The target is a transposase-associated domain-containing protein from Coptis chinensis, or possibly one domain of it: MSQPIPKDWMNEIDRFGIVYKQGVSDFIQFASDKDPTSTTCPCPCNKCRNRKRFPFDIVRKHLILHGIESTYRVWVLHGENPYKDRMVDRDAEENDEVKDSNGESC

The starting design is a 94-residue helical minibinder: GSEEEEEEKLYKKIKKRYLRLLKKFLKYLEEKGDEYAEKFEEAIEKIENAKNDNEANQKIVAEAFEETEDENFNEVIEEVQEEEAEEEKKKKKG

Computed backbone of the complex, before any changes:
């Protein structure tokens, strides 16, 4: 069953604790899975703010040291699909239909 | 209120973790004879001797680790996390 990506860790105040570290690892895994041919991605830390690309292990370090932008809630620059958020609400097996009747911009 | 008291206790725990991280990595650098150890000594002094809030302490830690090797940084974090997990188990048992 597909679940929404857990993102509560993004607001964790203790960035050197295990909850935040696991969240960063999950983010890196997500980004790597979405683009398996790349060794870099945009760095969403508060210092870089998705304006710089770095190797994944550098992005991991930046996310711990500087924190991830907590307002970066849909990871579109790392392969998250906003349309799937609308389709995934039906359980995991119902993402092959696209409904345009309700959305103006999504 | 009581939420502010709980946050202050959390910040003290976080500060203790920062010092543990810095001191453990300082020991590693000293064993290698790495001159970058001086940067970690300065970071520890800033955190121990100044009335910094948690954001200021986080920046001090971030600056110290910024230019360290990523593999070494990750290792020290895991070591501290393992030590803290063992300490929590002892509190439950004891």
């Amino acid at each position: 069953m597909s679940q929404p990506i857990p993102k509560d860790w993004m607001n964790e105040i203790d960035r050197f604790g295990i909850v935040y570290k696991q969240g960063v690892s999950d983010f890196i895994q997500f980004a790597s899975d979405k683009d398996p041919t790349s060794t870099t991605c945009p760095c969403p830390c508060n210092k870089c703010r998705n304006r710089k690309r770095f190797p994944f292990d550098i992005v991991r370090k930046h996310l711990i040291l500087h924190g991830i932008e907590s307002t970066y809630r849909v990871w579109v620059l790392h392969g998250e699909n906003p349309y799937k958020d609308r389709m995934v609400d039906r359980d995991a097996e119902e993402n092959d239909e696209v409904k345009d009747s309700n959305g103006e911009s999504c | 209120g009581s939420e502010e008291e709980e946050e202050e206790k959390l910040y003290k725990k976080i500060k203790k973790r920062y010092l543990r991280l810095l001191k453990k990595f300082l020991k590693y650098l000293e064993e290698k004879g790495d001159e970058y150890a001086e940067k970690f000594e300065e970071a520890i002094e800033k955190i121990e001797n100044a009335k910094n809030d948690n954001e200021a302490n986080q920046k001090i830690v971030a600056e110290a680790f910024e230019e360290t090797e990523d593999e070494n940084f990750n290792e020290v974090i895991e070591e501290v996390q393992e030590e803290e997990a063992e300490e929590e188990k002892k509190k439950k048992k004891g």

The site on the target combines a loop, Ile13 to Gly17, with helical residues including Lys21, Lys61, Ile64 and Leu65. Binder helices 1, 3 and 4 surround the loop's Phe16, while the end of helix 3 and the turn after it hydrogen-bond to target Lys61. All structures and effects on binding described here are computed, not measured. Each step edits the template, the best binder design so far.

## Step 1: positions 14 and 68

With valine in place of Ile14 and serine in place of Thr68, predicted binding is weaker. The shorter valine, in helix 1, loses target Ile13 and only grazes Asp14. Serine keeps the backbone hydrogen bond to target Lys61 but loses threonine's additional one, and binder Phe73 leaves target Phe16. Either edit could be responsible.

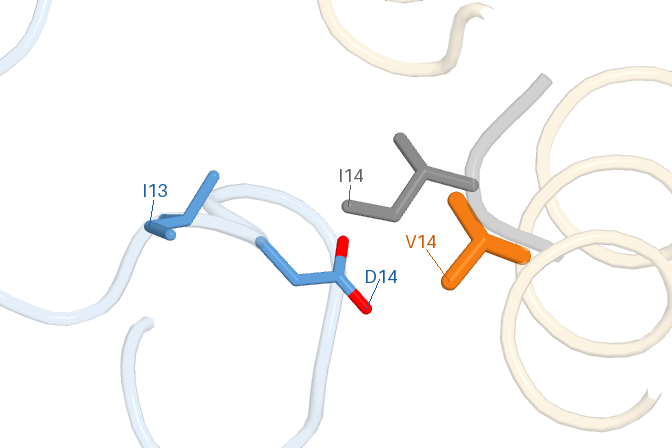
Valine in place of Ile14 near target Ile13 and Asp14, with the old side chain gray, the new one orange and target residues blue. Dashes in these pictures mark polar contacts in a single prediction; some don't hold up in repeat predictions, and the text doesn't count them.

## Step 2: positions 21 and 81

Methionine in place of both Leu21 and Gln81 is expected to give a weaker binder. Position 21 still touches target Phe16. In helix 4, however, glutamine's hydrogen bonds to the backbone of target Phe16 and Gly17, and its contact with Ile18, give way to simple packing against Gly17. That lost polar anchor is the likelier cause.

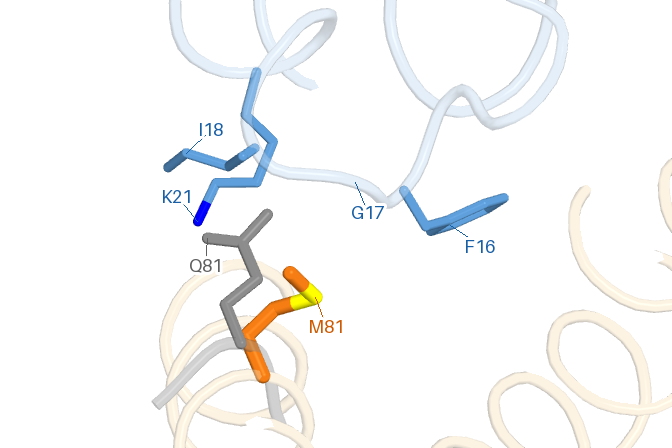
Methionine in place of Gln81, with target Phe16, Gly17, Ile18 and Lys21.

## Step 3: positions 14, 58, 74 and 77

Methionine goes in place of Ile14, Gln58 and Asn74, and leucine in place of Ile77. Predicted binding is stronger, and this becomes the template. Met14 keeps isoleucine's partners, while Met58, in helix 3, trades hydrogen bonds to target Ile13 and Arg15 for packing against Arg15 and Phe16. Where asparagine only brushed target Arg60, Met74 lies against Lys21, Arg60 and Ile64, and Leu77 adds Phe16 to its contacts. Broader nonpolar burial probably explains the gain, though no edit is isolated.

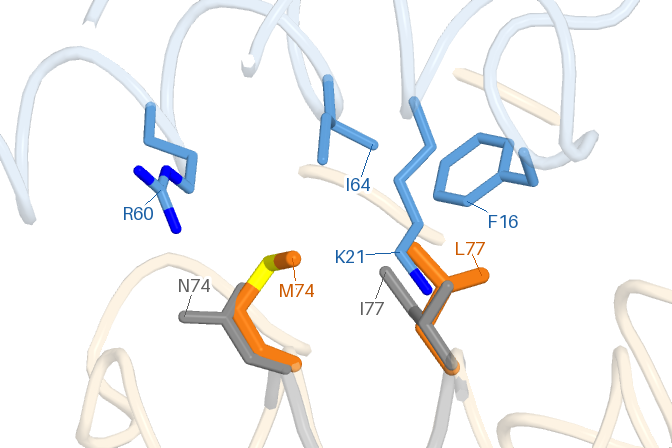
Leucine in place of Ile77 and methionine in place of Asn74, with target Phe16, Lys21, Arg60 and Ile64.

## Step 4: position 62

Phenylalanine in place of Ala62 makes predicted binding weaker. Alanine, in helix 3, sits against target Leu65; the ring instead reaches Arg15 and Phe16, and binder Met58 loses both. Binder Phe65 also loses its backbone hydrogen bond to target Lys61. The ring appears too bulky, displacing existing contacts.

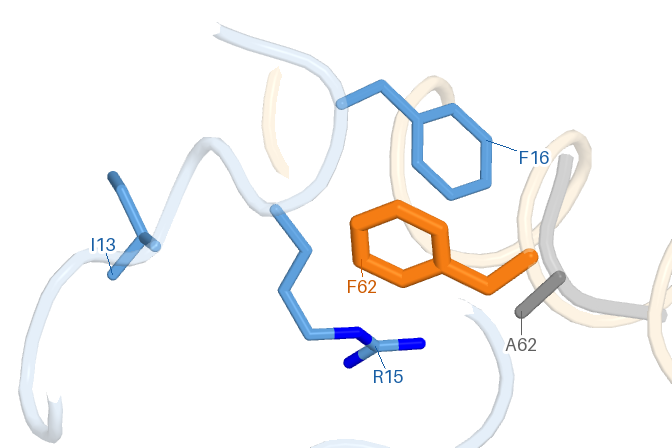
Phenylalanine in place of Ala62, with target Ile13, Arg15 and Phe16, the old binder laid onto the new pose.

## Step 5: positions 65 and 70

A design with glutamine in place of Phe65 and isoleucine in place of Asp70 is expected to be a much weaker binder. It has no reliably modelled position on the target. In the template, Phe65 covers target Leu65 and Asp70 forms a salt bridge with target Lys61; losing either might matter.

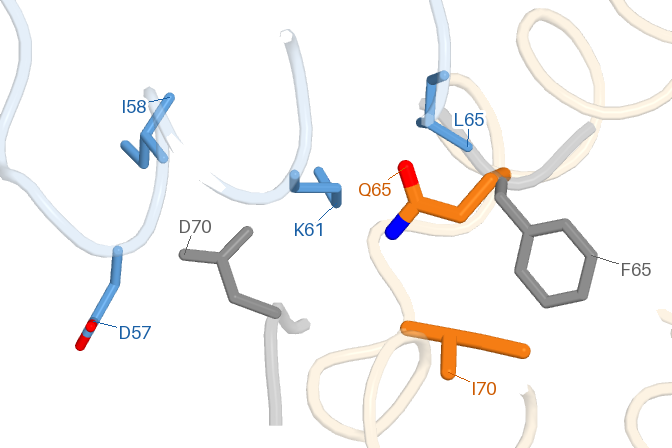
Isoleucine in place of Asp70 and glutamine in place of Phe65, laid onto the earlier pose with target Asp57, Ile58, Lys61 and Leu65.

## Step 6: positions 62, 66, 71 and 74

This step puts phenylalanine in place of Ala62, tyrosine in place of Glu66, lysine in place of Glu71 and glutamine in place of Met74. Predicted binding is far weaker, and the docking is uncertain. The ring at 62 was already unfavorable alone; giving up Glu66's salt bridge to target Lys47 and Met74's nonpolar surface may compound it.

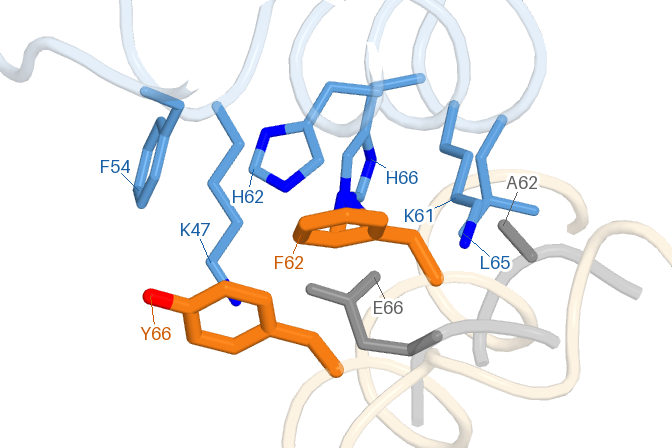
Phenylalanine in place of Ala62 and tyrosine in place of Glu66, with target Lys47, Phe54, Lys61, His62, Leu65 and His66.

## Step 7: positions 77 and 78

Asparagine in place of Leu77, with aspartate in place of Glu78, is expected to make a weaker binder. Leucine rested against target Phe16, Lys21 and Ile64, whereas the polar asparagine only skims Phe16 and Lys21. Aspartate retains the salt bridge to target Lys21 but not the packing. Both edits seem to thin helix 4's contact surface.

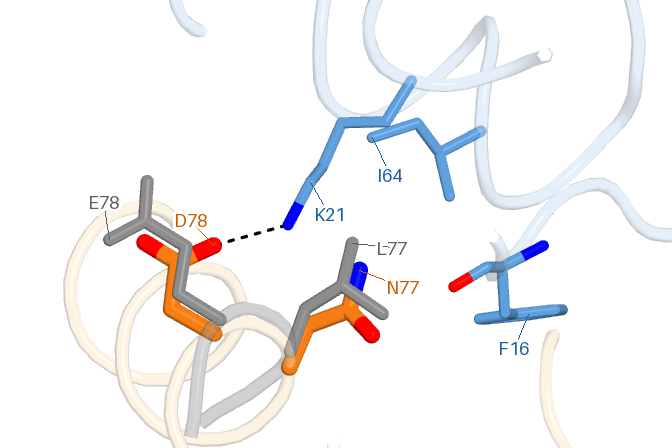
Asparagine in place of Leu77 and aspartate in place of Glu78, with target Phe16, Lys21 and Ile64.

## Step 8: position 69

With aspartate in place of Glu69, predicted binding is stronger, and the edit is carried forward. Neither side chain, in the turn before helix 4, steadily touches the target. Elsewhere, binder Leu10 and Tyr11 gain contact with target Ile13 as Met14 loses it. The contacts offer no clear explanation.

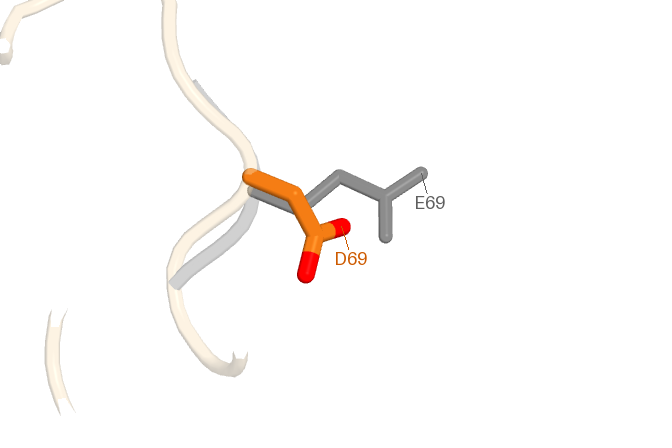
Aspartate in place of Glu69, with no target residue close enough to draw.

## Step 9: positions 58, 71, 77 and 81

Glutamate in place of Met58, arginine in place of Glu71, valine in place of Leu77 and threonine in place of Gln81 together give much weaker predicted binding. Glu58 gains a salt bridge to target Arg15 but loses Phe16, and Arg71 removes a like-charge approach to target Asp57. Val77 reaches only target Phe16, and Thr81 hydrogen-bonds to Lys21 instead of the loop backbone. The better charge pairing apparently cannot offset these losses.

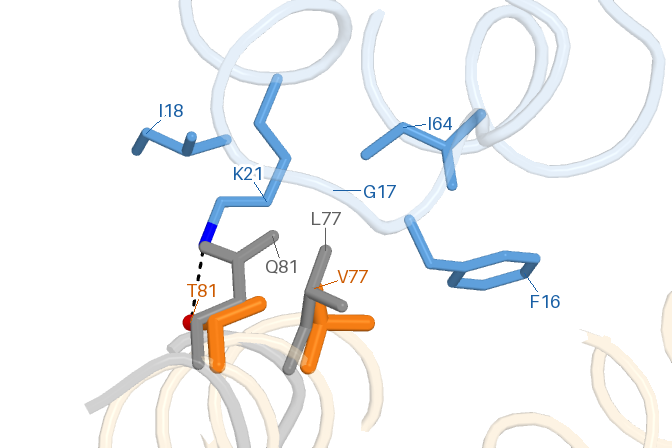
Threonine in place of Gln81 and valine in place of Leu77, with target Phe16, Gly17, Ile18, Lys21 and Ile64.

## Step 10: positions 81 and 82

Asparagine in place of Gln81 and alanine in place of Glu82 leave predicted binding about the same, so the template stays. The shorter amide still bonds to the backbone of target Phe16 and touches Ile18; a new hydrogen bond to Lys21 may compensate for the one lost to Gly17. Position 82 has no steady contact either way.

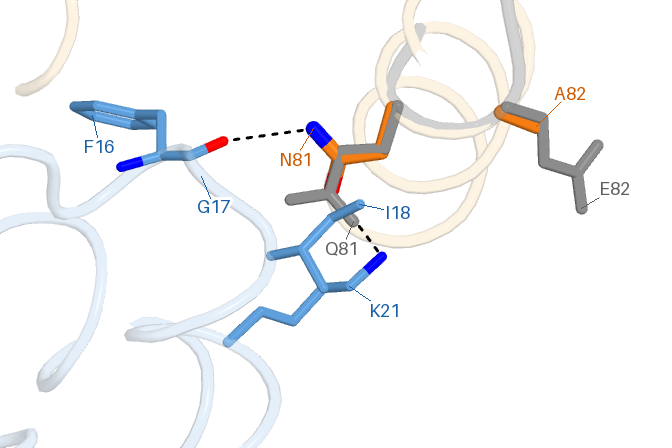
Asparagine in place of Gln81 and alanine in place of Glu82, with target Phe16, Gly17, Ile18 and Lys21.

## Step 11: position 21

Lysine in place of Leu21 is expected to yield a far weaker binder. No dependable arrangement of the complex emerges. The leucine, in helix 1, helps enclose target Phe16, and a charge in that nonpolar pocket would plausibly disrupt the interface or the binder's own core.

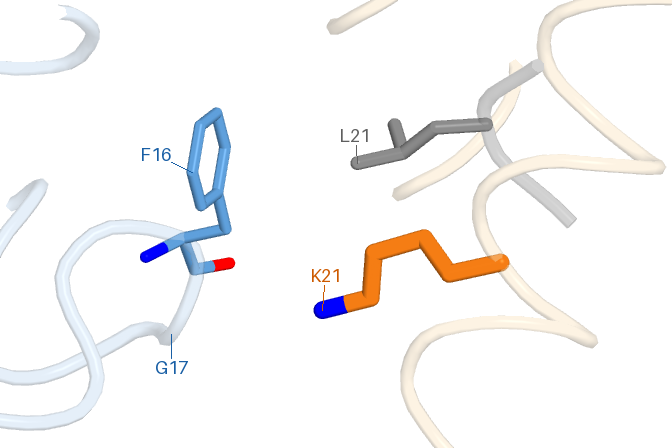
Lysine in place of Leu21, laid onto the earlier pose with target Phe16 and Gly17.

## Step 12: positions 11, 17, 74 and 77

Here phenylalanine goes in place of Tyr11, tyrosine in place of Arg17, glutamate in place of Met74 and glutamine in place of Leu77. Predicted binding is much weaker, with no trustworthy docking. The edits remove Arg17's salt bridge to target Asp14 and turn the residues covering target Ile64 polar, but their effects cannot be separated.

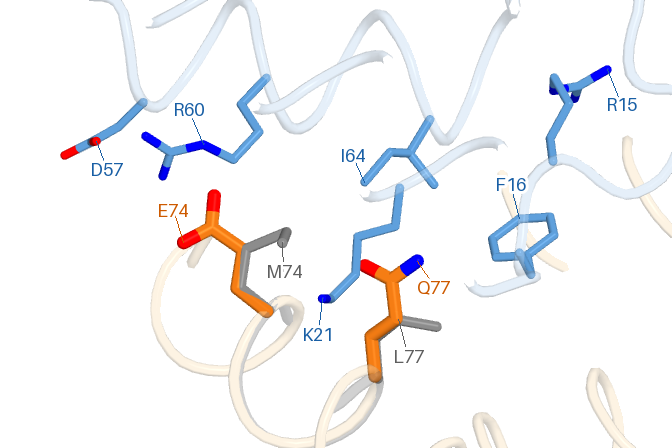
Glutamate in place of Met74 and glutamine in place of Leu77, laid onto the earlier pose with target Arg15, Phe16, Lys21, Asp57, Arg60 and Ile64.

## Step 13: position 68

For phenylalanine in place of Thr68, predicted binding is far weaker. The residue keeps its backbone hydrogen bond to target Lys61, but binder Glu66 loses its own, Asp70 leaves target Ile58 and Leu77 leaves target Ile64. A large ring in this turn seems to unsettle the neighboring helices.

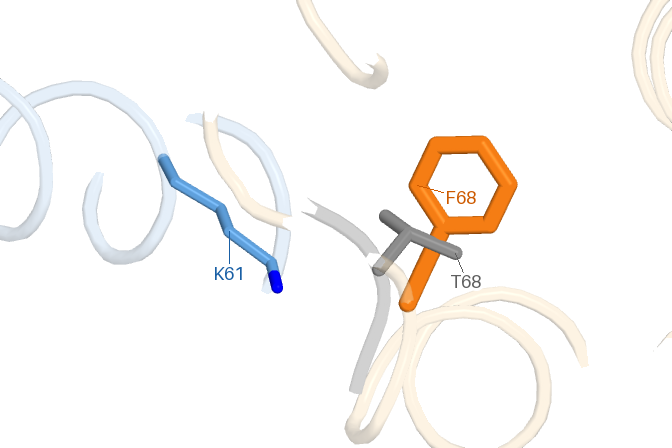
Phenylalanine in place of Thr68, with target Lys61.

## Step 14: positions 70 and 93

With proline in place of Asp70 and leucine in place of Lys93, the design is expected to be a stronger binder and becomes the template. Proline still meets target Asp57 and Lys61, despite losing the salt bridge and the contact with Ile58. It may steady the start of helix 4 while removing a negative charge beside target Asp57. Position 93 makes no steady contact, though its contribution cannot be excluded.

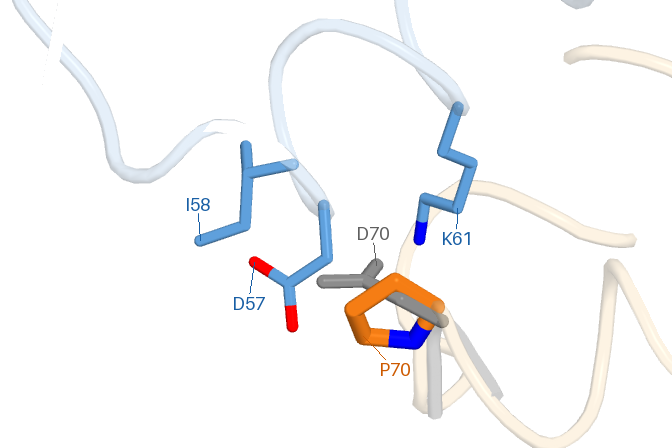
Proline in place of Asp70, with target Asp57, Ile58 and Lys61.

## Step 15: positions 17, 65, 73 and 81

Methionine in place of Arg17, with tryptophan in place of Phe65, Phe73 and Gln81, makes predicted binding much weaker. The binder cannot be placed with confidence. Phe73 already nestles among target Phe16, Lys61, Ile64 and Leu65, so larger rings may crowd the interface, while Arg17's salt bridge and Gln81's amide are also gone.

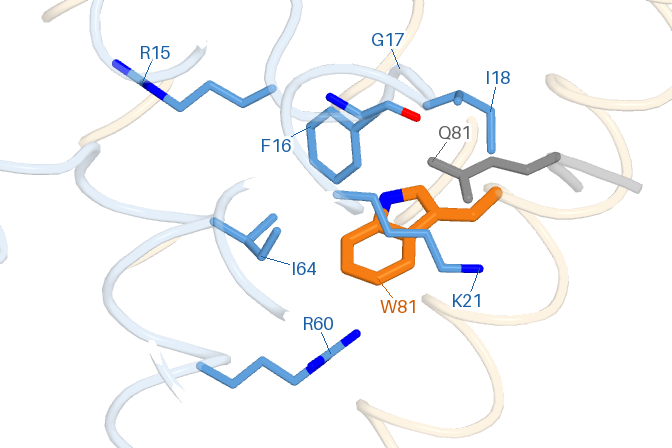
Tryptophan in place of Gln81, with target Arg15, Phe16, Gly17, Ile18, Lys21, Arg60 and Ile64.

## Step 16: position 68

Serine in place of Thr68, this time alone, is expected to give a much weaker binder. The backbone hydrogen bonds from binder positions 65, 66 and 68 to target Lys61 all disappear, as does Glu66's bond to target His66, although Asp69 gains a salt bridge to Lys61. Since smaller and larger replacements both fare poorly, threonine's branched shape probably holds this turn in position.

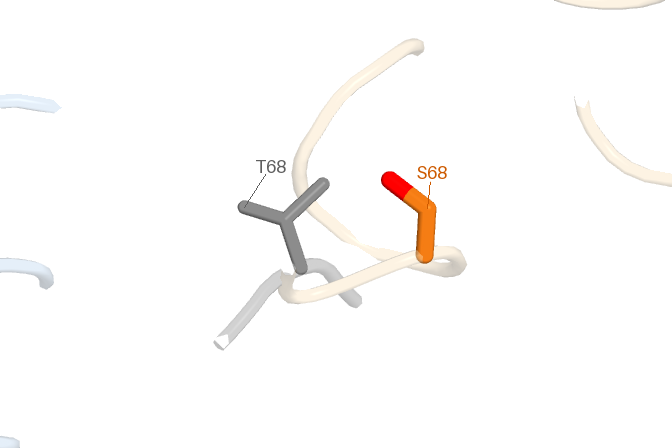
Serine in place of Thr68, the old binder laid onto the new pose, with no target residue close enough to draw.

## Step 17: positions 54 and 81

Predicted binding is essentially unchanged by proline in place of Asn54 and asparagine in place of Gln81, and neither is kept. Position 54 has no steady target contact. Asn81 again bonds to target Lys21 and the Phe16 backbone, suggesting that either amide serves here.

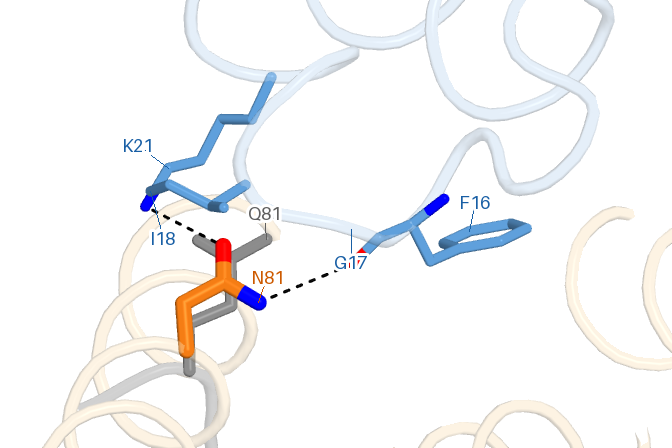
Asparagine in place of Gln81, with target Phe16, Gly17, Ile18 and Lys21.

## Step 18: positions 30 and 62

Lysine in place of Glu30 and threonine in place of Ala62 give comparable predicted binding, and the template stands. Position 30 does not engage the target. Threonine keeps alanine's contact with target Leu65 and adds a hydrogen bond to its backbone, so a modest enlargement seems tolerated.

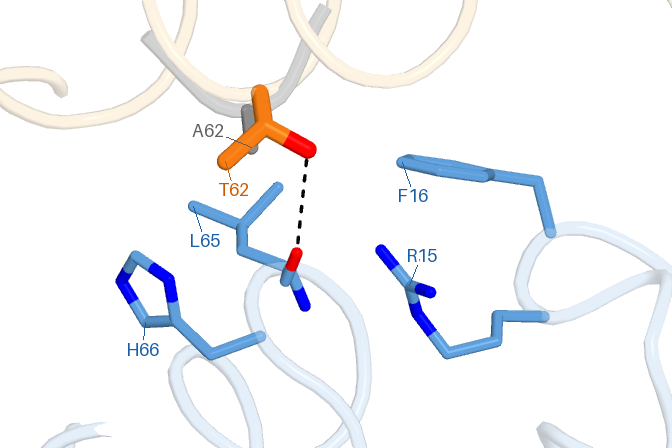
Threonine in place of Ala62, with target Arg15, Phe16, Leu65 and His66.

## The resulting design

The best design comes from step 14 and carries Met14, Met58, Asp69, Pro70, Met74, Leu77 and Leu93. Its interface is confidently modelled, and its predicted binding is far stronger than that of the starting design.

Its sequence is: GSEEEEEEKLYKKMKKRYLRLLKKFLKYLEEKGDEYAEKFEEAIEKIENAKNDNEANMKIVAEAFEETDPENFMEVLEEVQEEEAEEEKKKKLG

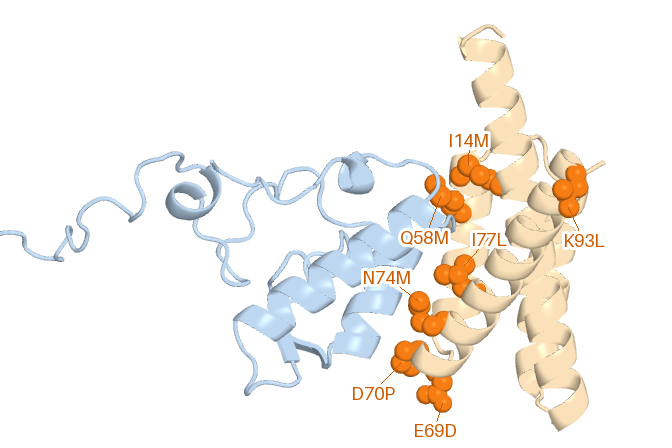
The whole final complex, with the target pale blue, the binder pale orange and side chains that differ from the start as orange spheres.

The predictions favor a nonpolar enclosure for target Phe16, built from binder Tyr18, Leu21, Met58, Val61, Phe73 and Leu77. Met74 extends this surface over target Ile64, and Phe65 covers target Leu65. Around it, the favored designs keep Arg17, Glu66 and Glu78 paired with target Asp14, Lys47 and Lys21, respectively, and an amide at 81 for the target's loop backbone. They also keep threonine at 68, where the binder's backbone holds target Lys61, followed by aspartate and proline.

The clearest things to avoid are lysine at binder position 21, a bulky ring at 62, and serine or phenylalanine at 68. Polar residues at 74 and 77, or a shorter one at 77, also look unfavorable, although that evidence comes only from combined edits.